Nanobody substitutions against an Erythrobacteraceae single-stranded DNA-binding protein

A tryptophan on a β-strand is the most distinctive residue of this site on the target, a single-stranded DNA-binding protein from Erythrobacteraceae. Structures and outcomes were all computed, and every statement about binding comes from a prediction of the interface, with nothing measured.

Target: MTNIAILTGRLARDPETRQTSGGTSITAITVVTDRPARNAEGKTYKDENGYTAKESEFHRVTCFNGLSKTVAEHCTKGQLISVQGRIHYTQWDDADGVTRYGTEILADKVEFLSRGKGPSED

Starting nanobody (VHH, 121 residues): QVQLVESGGGLVQAGGSLRLSCAASGFTDSILAIHWYRQAPGKEREWVAAISIKGGSTHYADSVKGRFTISRDNAKNTVYLQMNSLKPEDTAVYYCNVAEQIFDWHAENYWGQGTQVTVSS

A model of the two together, with the target as the first chain:
Amino acid sequence: MTNIAILTGRLARDPETRQTSGGTSITAITVVTDRPARNAEGKTYKDENGYTAKESEFHRVTCFNGLSKTVAEHCTKGQLISVQGRIHYTQWDDADGVTRYGTEILADKVEFLSRGKGPSED
Amino acid sequence: QVQLVESGGGLVQAGGSLRLSCAASGFTDSILAIHWYRQAPGKEREWVAAISIKGGSTHYADSVKGRFTISRDNAKNTVYLQMNSLKPEDTAVYYCNVAEQIFDWHAENYWGQGTQVTVSS
């Protein structure tokens, strides 16, 4: 059975890293992808500033262990990356007994595609 | 690290009572509650009850409300499930569980080995 997700996009914010009680390193990144927005006729259109209207989606990507450390060390907000992984669903009950659900992409590979021109040197 | 050990299971006649224990250790601040689940043969695992670590609030599945009581010995990090008025449909392996919430959408579940409860007619 096949479960593959491939994304190319930019980090919406800096990576966030945690350790589990079992000693696993986990890093979360949010990857933004854009596509031209389309109207009811299926056509692209201009926004109020004259640019092609866009639709953005924010993807939760979770990295474990070695990949977690690599992403935490080398990625910052705005960087262009490619992620290959699988779609994953989480479920747990909270302190009130309410079932919580999450969805994420578990990264198998991450490629750094740009050396984003950062203003941090300034 | 998180460790969960259940005990107190056994064979009991319908209408009887049992008290299960969950000895728990290795908790972090990310673990907010201890849960009991049960699984009968050929069925999905079913949530039974929860007790919050902070404040001790309790919650129950409708199928056990009024018959089961979850409690905690704060000094010993031990959680109990008092099961009264037992019915044959309560027959299952009972598991202690905690969820460690790592991100808003991601938690790691930790399970004990389980203890068998069998309720006979």
């Amino acid at each position: 059975m096949t479960n593959i997700a491939i994304l190319t996009g930019r980090l919406a914010r800096d990576p966030e890293t945690r350790q589990t009680s079992g000693g696993t390193s986990i890093t979360a990144i949010t990857v933004v992808t854009d596509r031209p927005a389309r109207n009811a006729e299926g056509k692209t259109y201009k926004d109020e500033n004259g640019y092609t209207a866009k639709e953005s989606e924010f993807h939760r990507v979770t990295c474990f262990n070695g990949l977690s450390k690599t992403v935490a060390e080398h990625c910052t907000k705005g960087q262009l990356i490619s992620v290959q992984g699988r779609i994953h669903y989480t479920q747990w009950d909270d302190a009130d007994g309410v079932t919580r659900y999450g969805t994420e992409i578990l990264a198998d590979k991450v490629e750094f595609l740009s050396r984003g021109k950062g203003p941090s040197e300034d | 690290q998180v460790q969960l050990v259940e005990s107190g299971g056994g064979l009991v006649q319908a209408g009887g009572s049992l008290r299960l224990s969950c000895a728990a250790s290795g908790f972090t601040d990310s673990i907010l509650a201890i849960h009991w689940y049960r699984q009968a043969p050929g069925k999905e695992r079913e949530w039974v009850a929860a007790i919050s670590i902070k404040g001790g609030s309790t919650h129950y599945a409708d199928s056990v409300k009024g018959r089961f009581t979850i409690s905690r010995d704060n000094a010993k990090n031990t959680v109990y499930l008092q099961m009264n008025s037992l019915k044959p449909e309560d027959t299952a392996v009972y598991y202690c569980n905690v969820a460690e919430q790592i991100f808003d959408w991601h938690a790691e579940n930790y399970w004990g080995q389980g203890t068998q409860v069998t309720v006979s007619s």

Numbering is sequential along each chain rather than by an antibody scheme. At the start, the binder's CDR3 lay across target W92 and reached from E16–A28 to E104, while CDR1, CDR2 and framework residues met target D93–G97. Each variant was made from the incumbent, the best design up to that point, and all substitutions were in the binder.

1. When I53→T + A107→K was introduced, the predicted complex was much weaker. Position 53 in CDR2 made no lasting contact either way, and K107 in CDR3 leaned on target W92 as alanine had. The binder gained contacts with target S21 and F64, but A33 left target A95 and H35 lost its hold on target D93. Neither substitution could be blamed alone, and the starting design remained the incumbent.

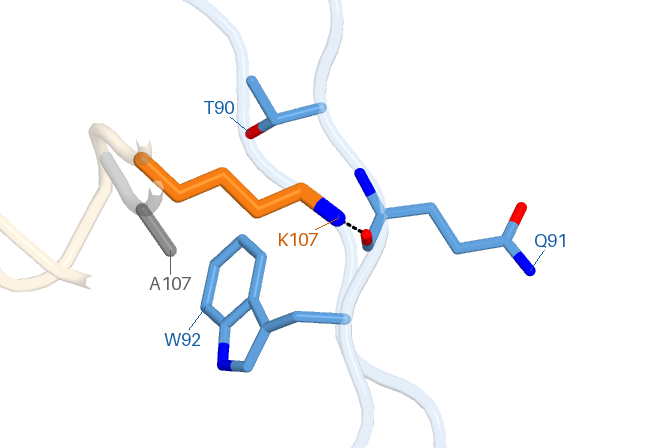
A107→K near target T90, Q91 and W92, with the old side chain gray, the new one orange and target residues blue. In every panel, a dashed line is a polar contact in that particular model; the text goes by what most predictions agree on, which may be fewer bonds.

2. In this model, A99→L + A107→P appeared to leave the binder better at binding the target. Both CDR3 alanines had touched target W92. Leucine kept that contact and extended to target D94, while proline kept it and added target T90. Binder V2, F27 and T28 gained contacts with target S21, although W47, Q101 and N109 gave up some of theirs. Extra nonpolar surface around the tryptophan plausibly helped, and the pair was carried forward with the credit undivided.

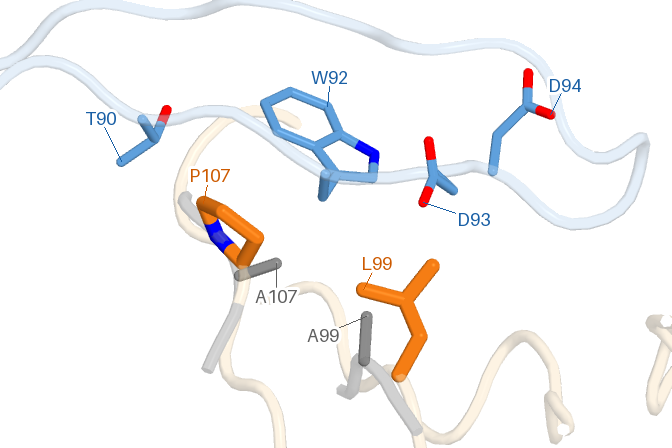
A99→L + A107→P beside target T90, W92, D93 and D94.

3. P107→K was predicted to be a large regression from the incumbent. Proline had rested against target T90 and W92, whereas the lysine variant could not be placed reliably on the target, so its contacts were unknown. A long, charged chain may fit this spot poorly, which would also agree with variant 1. Proline stayed.

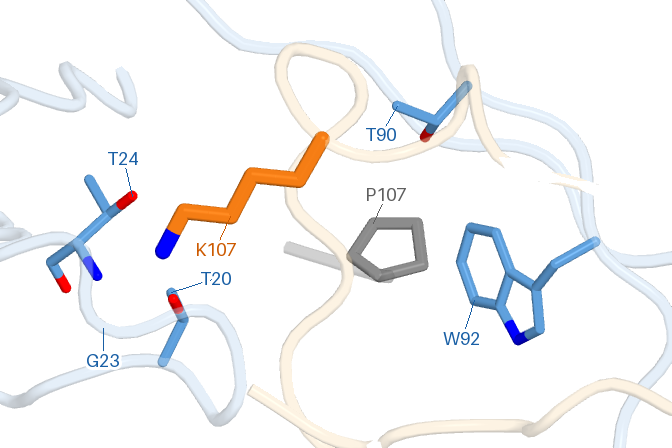
P107→K laid onto the incumbent's pose, with target T20, G23, T24, T90 and W92.

4. The Y110→V variant, built from the incumbent, was modelled as the far weaker binder. This CDR3 tyrosine had lain against target S21 and hydrogen-bonded to the backbone of S21 and G22. Valine, short and without a hydroxyl, only grazed the serine. Binder F27 and T28 also lost contacts there, while binder S52 picked up target A95. The tyrosine, which seemed to secure this target loop, was retained.

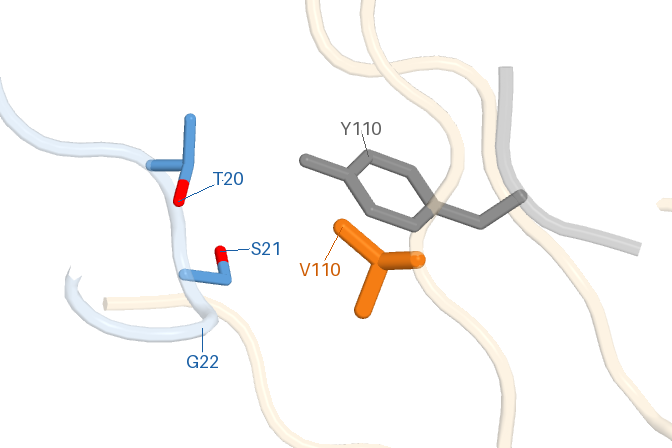
Y110→V next to target T20, S21 and G22.

5. One would expect the T28→D + Y110→G variant to bind much more weakly than the incumbent. Binder T28 in CDR1 and Y110 had both touched and hydrogen-bonded to target S21, and with both replaced no dependable complex emerged. Losing the tyrosine might have been enough, given variant 4, so the aspartate's own effect remained unknown. Neither was kept.

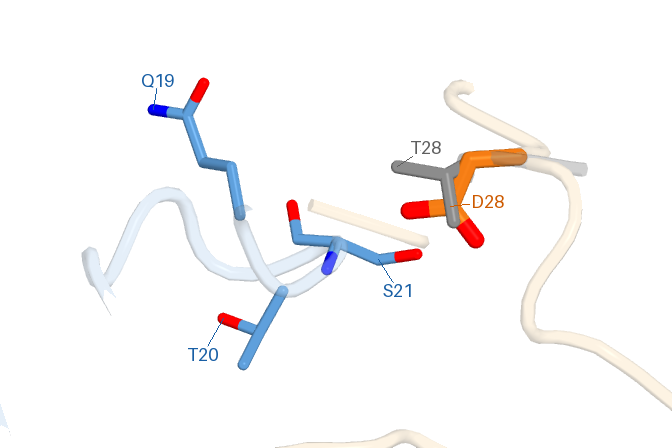
T28→D superimposed on the incumbent's pose, with target Q19, T20 and S21.

6. According to the prediction, Y110→N made the binder far worse at holding the target. No trustworthy binding arrangement was found, and the variant was dropped. Asparagine can form hydrogen bonds, but it probably lacked the reach and the flat ring with which tyrosine had engaged target S21 and G22.

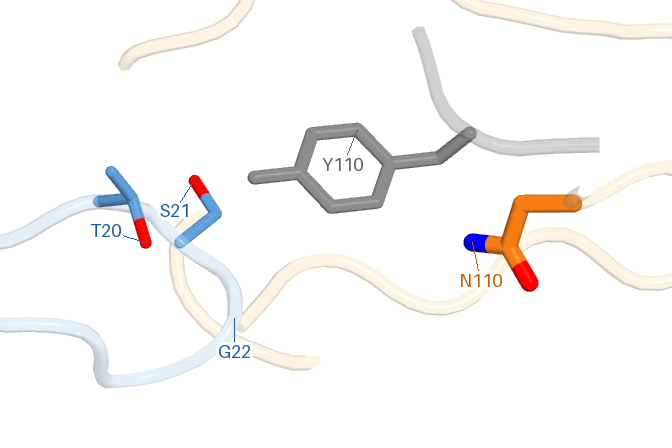
Y110→N placed on the incumbent's pose, with target T20, S21 and G22.

7. With P107→G introduced, the computed complex was much weaker. Glycine kept no persistent contact where proline had met target T90 and W92. Binder E108 gained target I26, but the framework's Y37 lost its hydrogen bond to target D93, and binder F27 and F103 each lost contact surface. Removing the side chain probably left a gap and may have loosened CDR3, so proline again stayed.

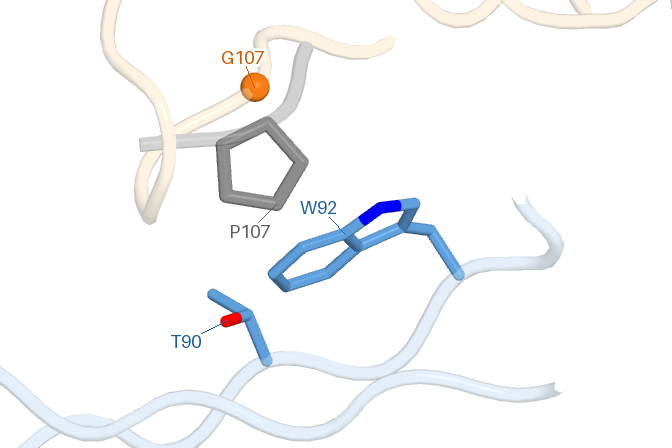
P107→G alongside target T90 and W92.

8. N109→Q appeared, in the model, to leave the binder better at binding the target. This CDR3 asparagine had only brushed target W92, and glutamine, one methylene longer, brushed both Q91 and W92. So faint a change in contacts did not really explain the gain. The variant became the incumbent.

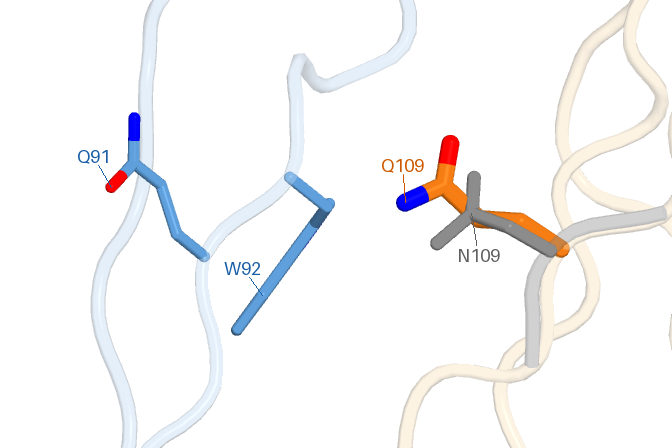
N109→Q near target Q91 and W92.

9. Q109→R was computed as a steep regression from the incumbent. Arginine made only glancing contact with target Q91 and no longer reached W92. Binder H35 and Y37 both lost their hydrogen bonds to target D93. Although a positive charge might seem to suit that aspartate, the bulkier side chain apparently disturbed its existing partners. Glutamine was kept.

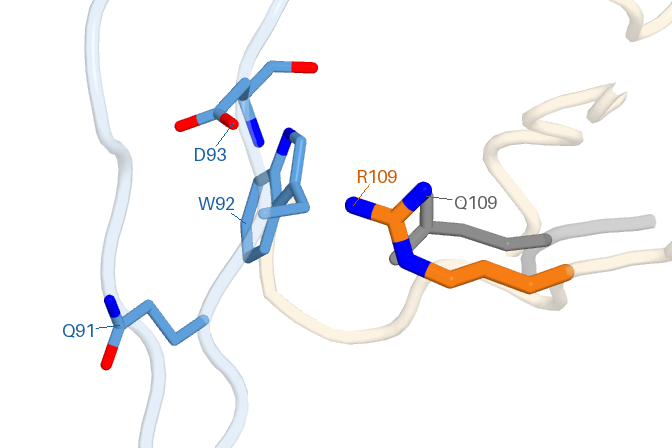
Q109→R with target Q91, W92 and D93.

10. The P107→N variant was predicted to be neither appreciably stronger nor weaker than the incumbent. Asparagine let go of target T90 but still lay against W92. Proline's ring was therefore not essential, and a compact side chain touching the tryptophan seemed sufficient, something neither glycine nor lysine offered. The incumbent was unchanged.

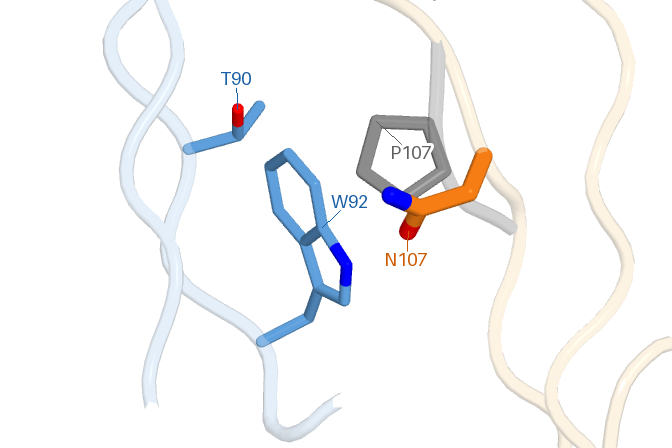
P107→N beside target T90 and W92.

11. The H59→I + I102→N variant would be expected to bind more weakly than the incumbent. In CDR2, isoleucine still touched target D96 but could not supply histidine's hydrogen bond to it. In CDR3, I102 had spanned target R18, T20 and I26, whereas asparagine met only R18. Either loss could have been responsible, and the pair was discarded.

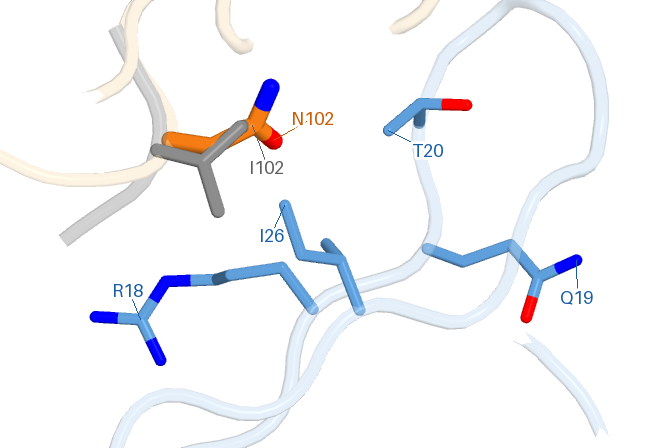
I102→N among target R18, Q19, T20 and I26.

12. By the prediction, F27→L + D104→P made the binder better at holding the target. In CDR1, leucine touched target S21 more lightly than phenylalanine had. In CDR3, proline just reached target W92, where aspartate had made no consistent contact. Binder Y110 settled against target G22, and W105 left target A28. Proline may have steadied the loop or helped by removing a charge near an acidic site, but neither substitution was tested alone. Both were carried forward.

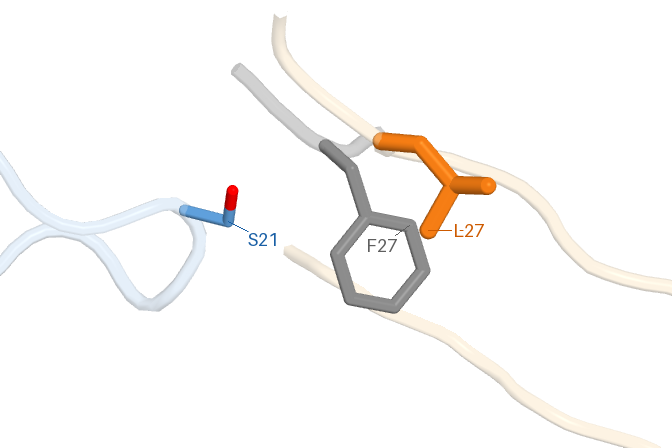
F27→L next to target S21.

13. When I102→Q was introduced, the modelled complex was far weaker. Isoleucine had nestled among target R18, T20 and I26, with a backbone hydrogen bond to R18, which glutamine merely skimmed. The binder shifted, gaining contacts through W105 and H106 while V2, T28 and E100 lost some at target T20 and S21. This patch seemed to need a branched, nonpolar side chain, and isoleucine stayed.

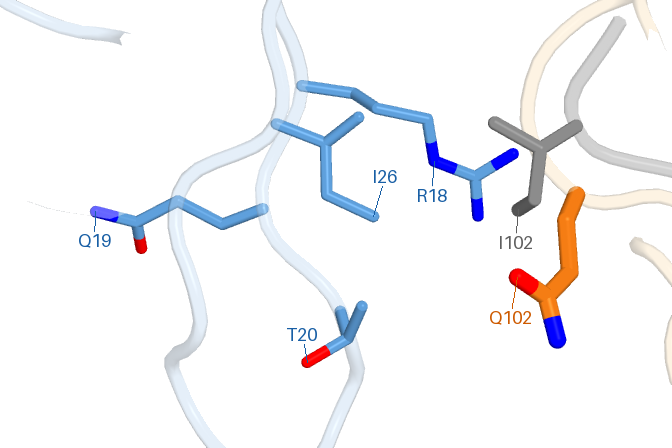
I102→Q with target R18, Q19, T20 and I26.

14. In the model, I102→V + Y110→H left the binder much worse at binding the target. Valine preserved the contact and backbone hydrogen bond with target R18 but fell short of T20 and I26. Histidine scarcely reached target S21 and lost tyrosine's hydrogen bonds, and binder Q101 came away from target W92. Both replacements resembled the originals but were smaller, which suggested that reach mattered at one position or both. Neither was adopted.

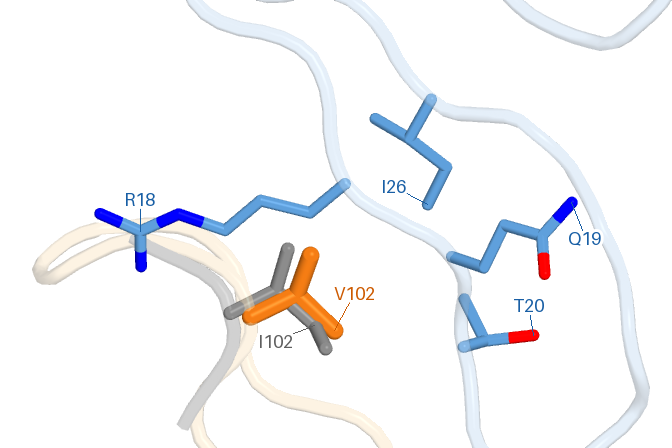
I102→V facing target R18, Q19, T20 and I26.

15. A50→M + H106→K was a large predicted regression from the incumbent. Methionine in CDR2 made fuller contact with target A95 than alanine had. Lysine in CDR3 kept target F64, added T62 and traded histidine's hydrogen bond to target E104 for a salt bridge. However, framework W47 lost target D93 and G97, and binder Q101 lost its hydrogen bond to target W92. The longer side chains may have displaced other contacts, and the pair was rejected.

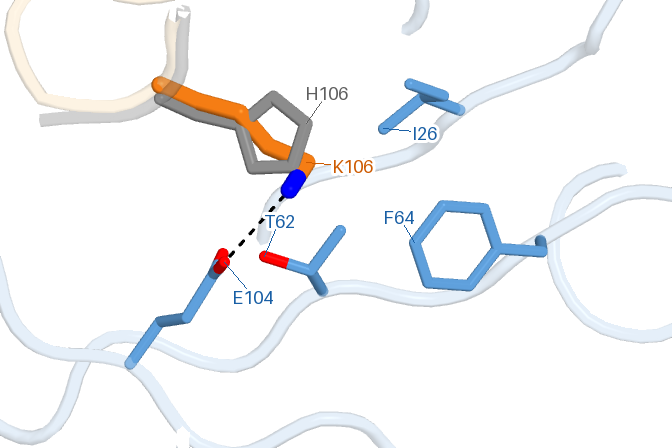
H106→K near target I26, T62, F64 and E104.

16. The G26→R + E100→L variant was computed to be a weaker binder than the incumbent. Position 26 in CDR1 remained only at the fringe of target S21. In CDR3, E100 had touched target T20 and hydrogen-bonded to the side chain and backbone of S21, while leucine made no stable contact. Binder Q1 and Y110 formed new hydrogen bonds to the serine, but V2 and T28 left it. The missing glutamate was a plausible but unisolated cause, and the incumbent stood.

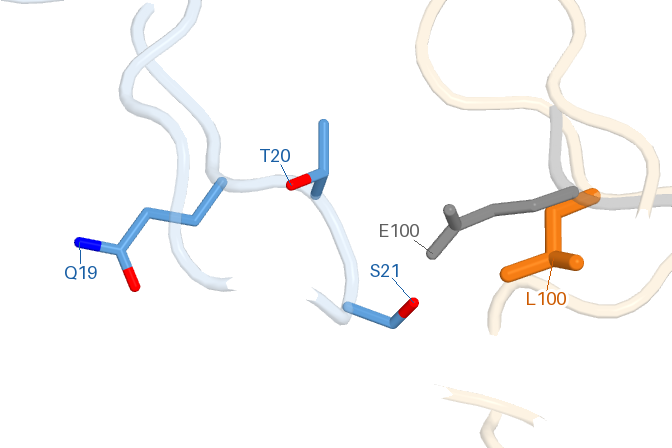
E100→L with target Q19, T20 and S21.

The best design overall was variant 12, which carried F27→L + A99→L + D104→P + A107→P + N109→Q. It was predicted to bind far better than the start, with a confidently modelled interface.

Final sequence: QVQLVESGGGLVQAGGSLRLSCAASGLTDSILAIHWYRQAPGKEREWVAAISIKGGSTHYADSVKGRFTISRDNAKNTVYLQMNSLKPEDTAVYYCNVLEQIFPWHPEQYWGQGTQVTVSS

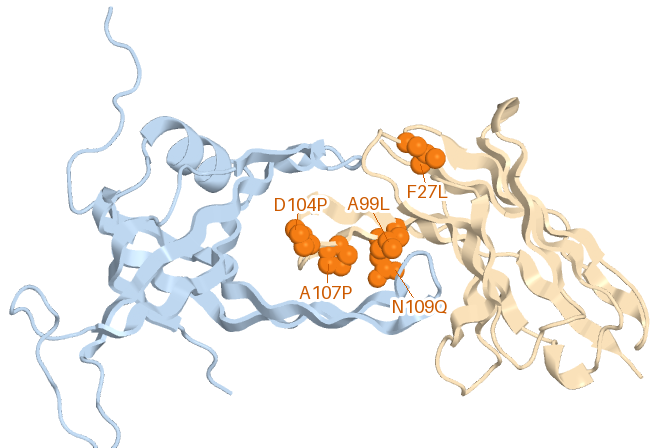
The final complex, with the target pale blue, the binder pale orange and side chains that differ from the start as orange spheres.

The predictions favored a binder that surrounded target W92, with leucine at 99, Q101 hydrogen-bonding to it, and a compact residue at 107, either proline or asparagine. Glutamine was preferred at 109, and L27 and P104 were favored as a pair. The target's S21–G22 loop called for hydrogen-bonding partners, most clearly tyrosine at 110, supported by T28 and E100. The patch formed by target R18, T20 and I26 was best served by isoleucine at 102. Binder F103 and W105 provided broad aromatic contacts but were never varied, while H35, Y37 and W47 held target D93, H59 met target D96, and H106 met target F64 and E104.

The predictions argued against lysine or glycine at 107, arginine at 109, glutamine at 102 and, wherever it was tried, replacing Y110. Added contacts, even a salt bridge, did not ensure better predicted binding when existing ones around target D93 or S21 were lost.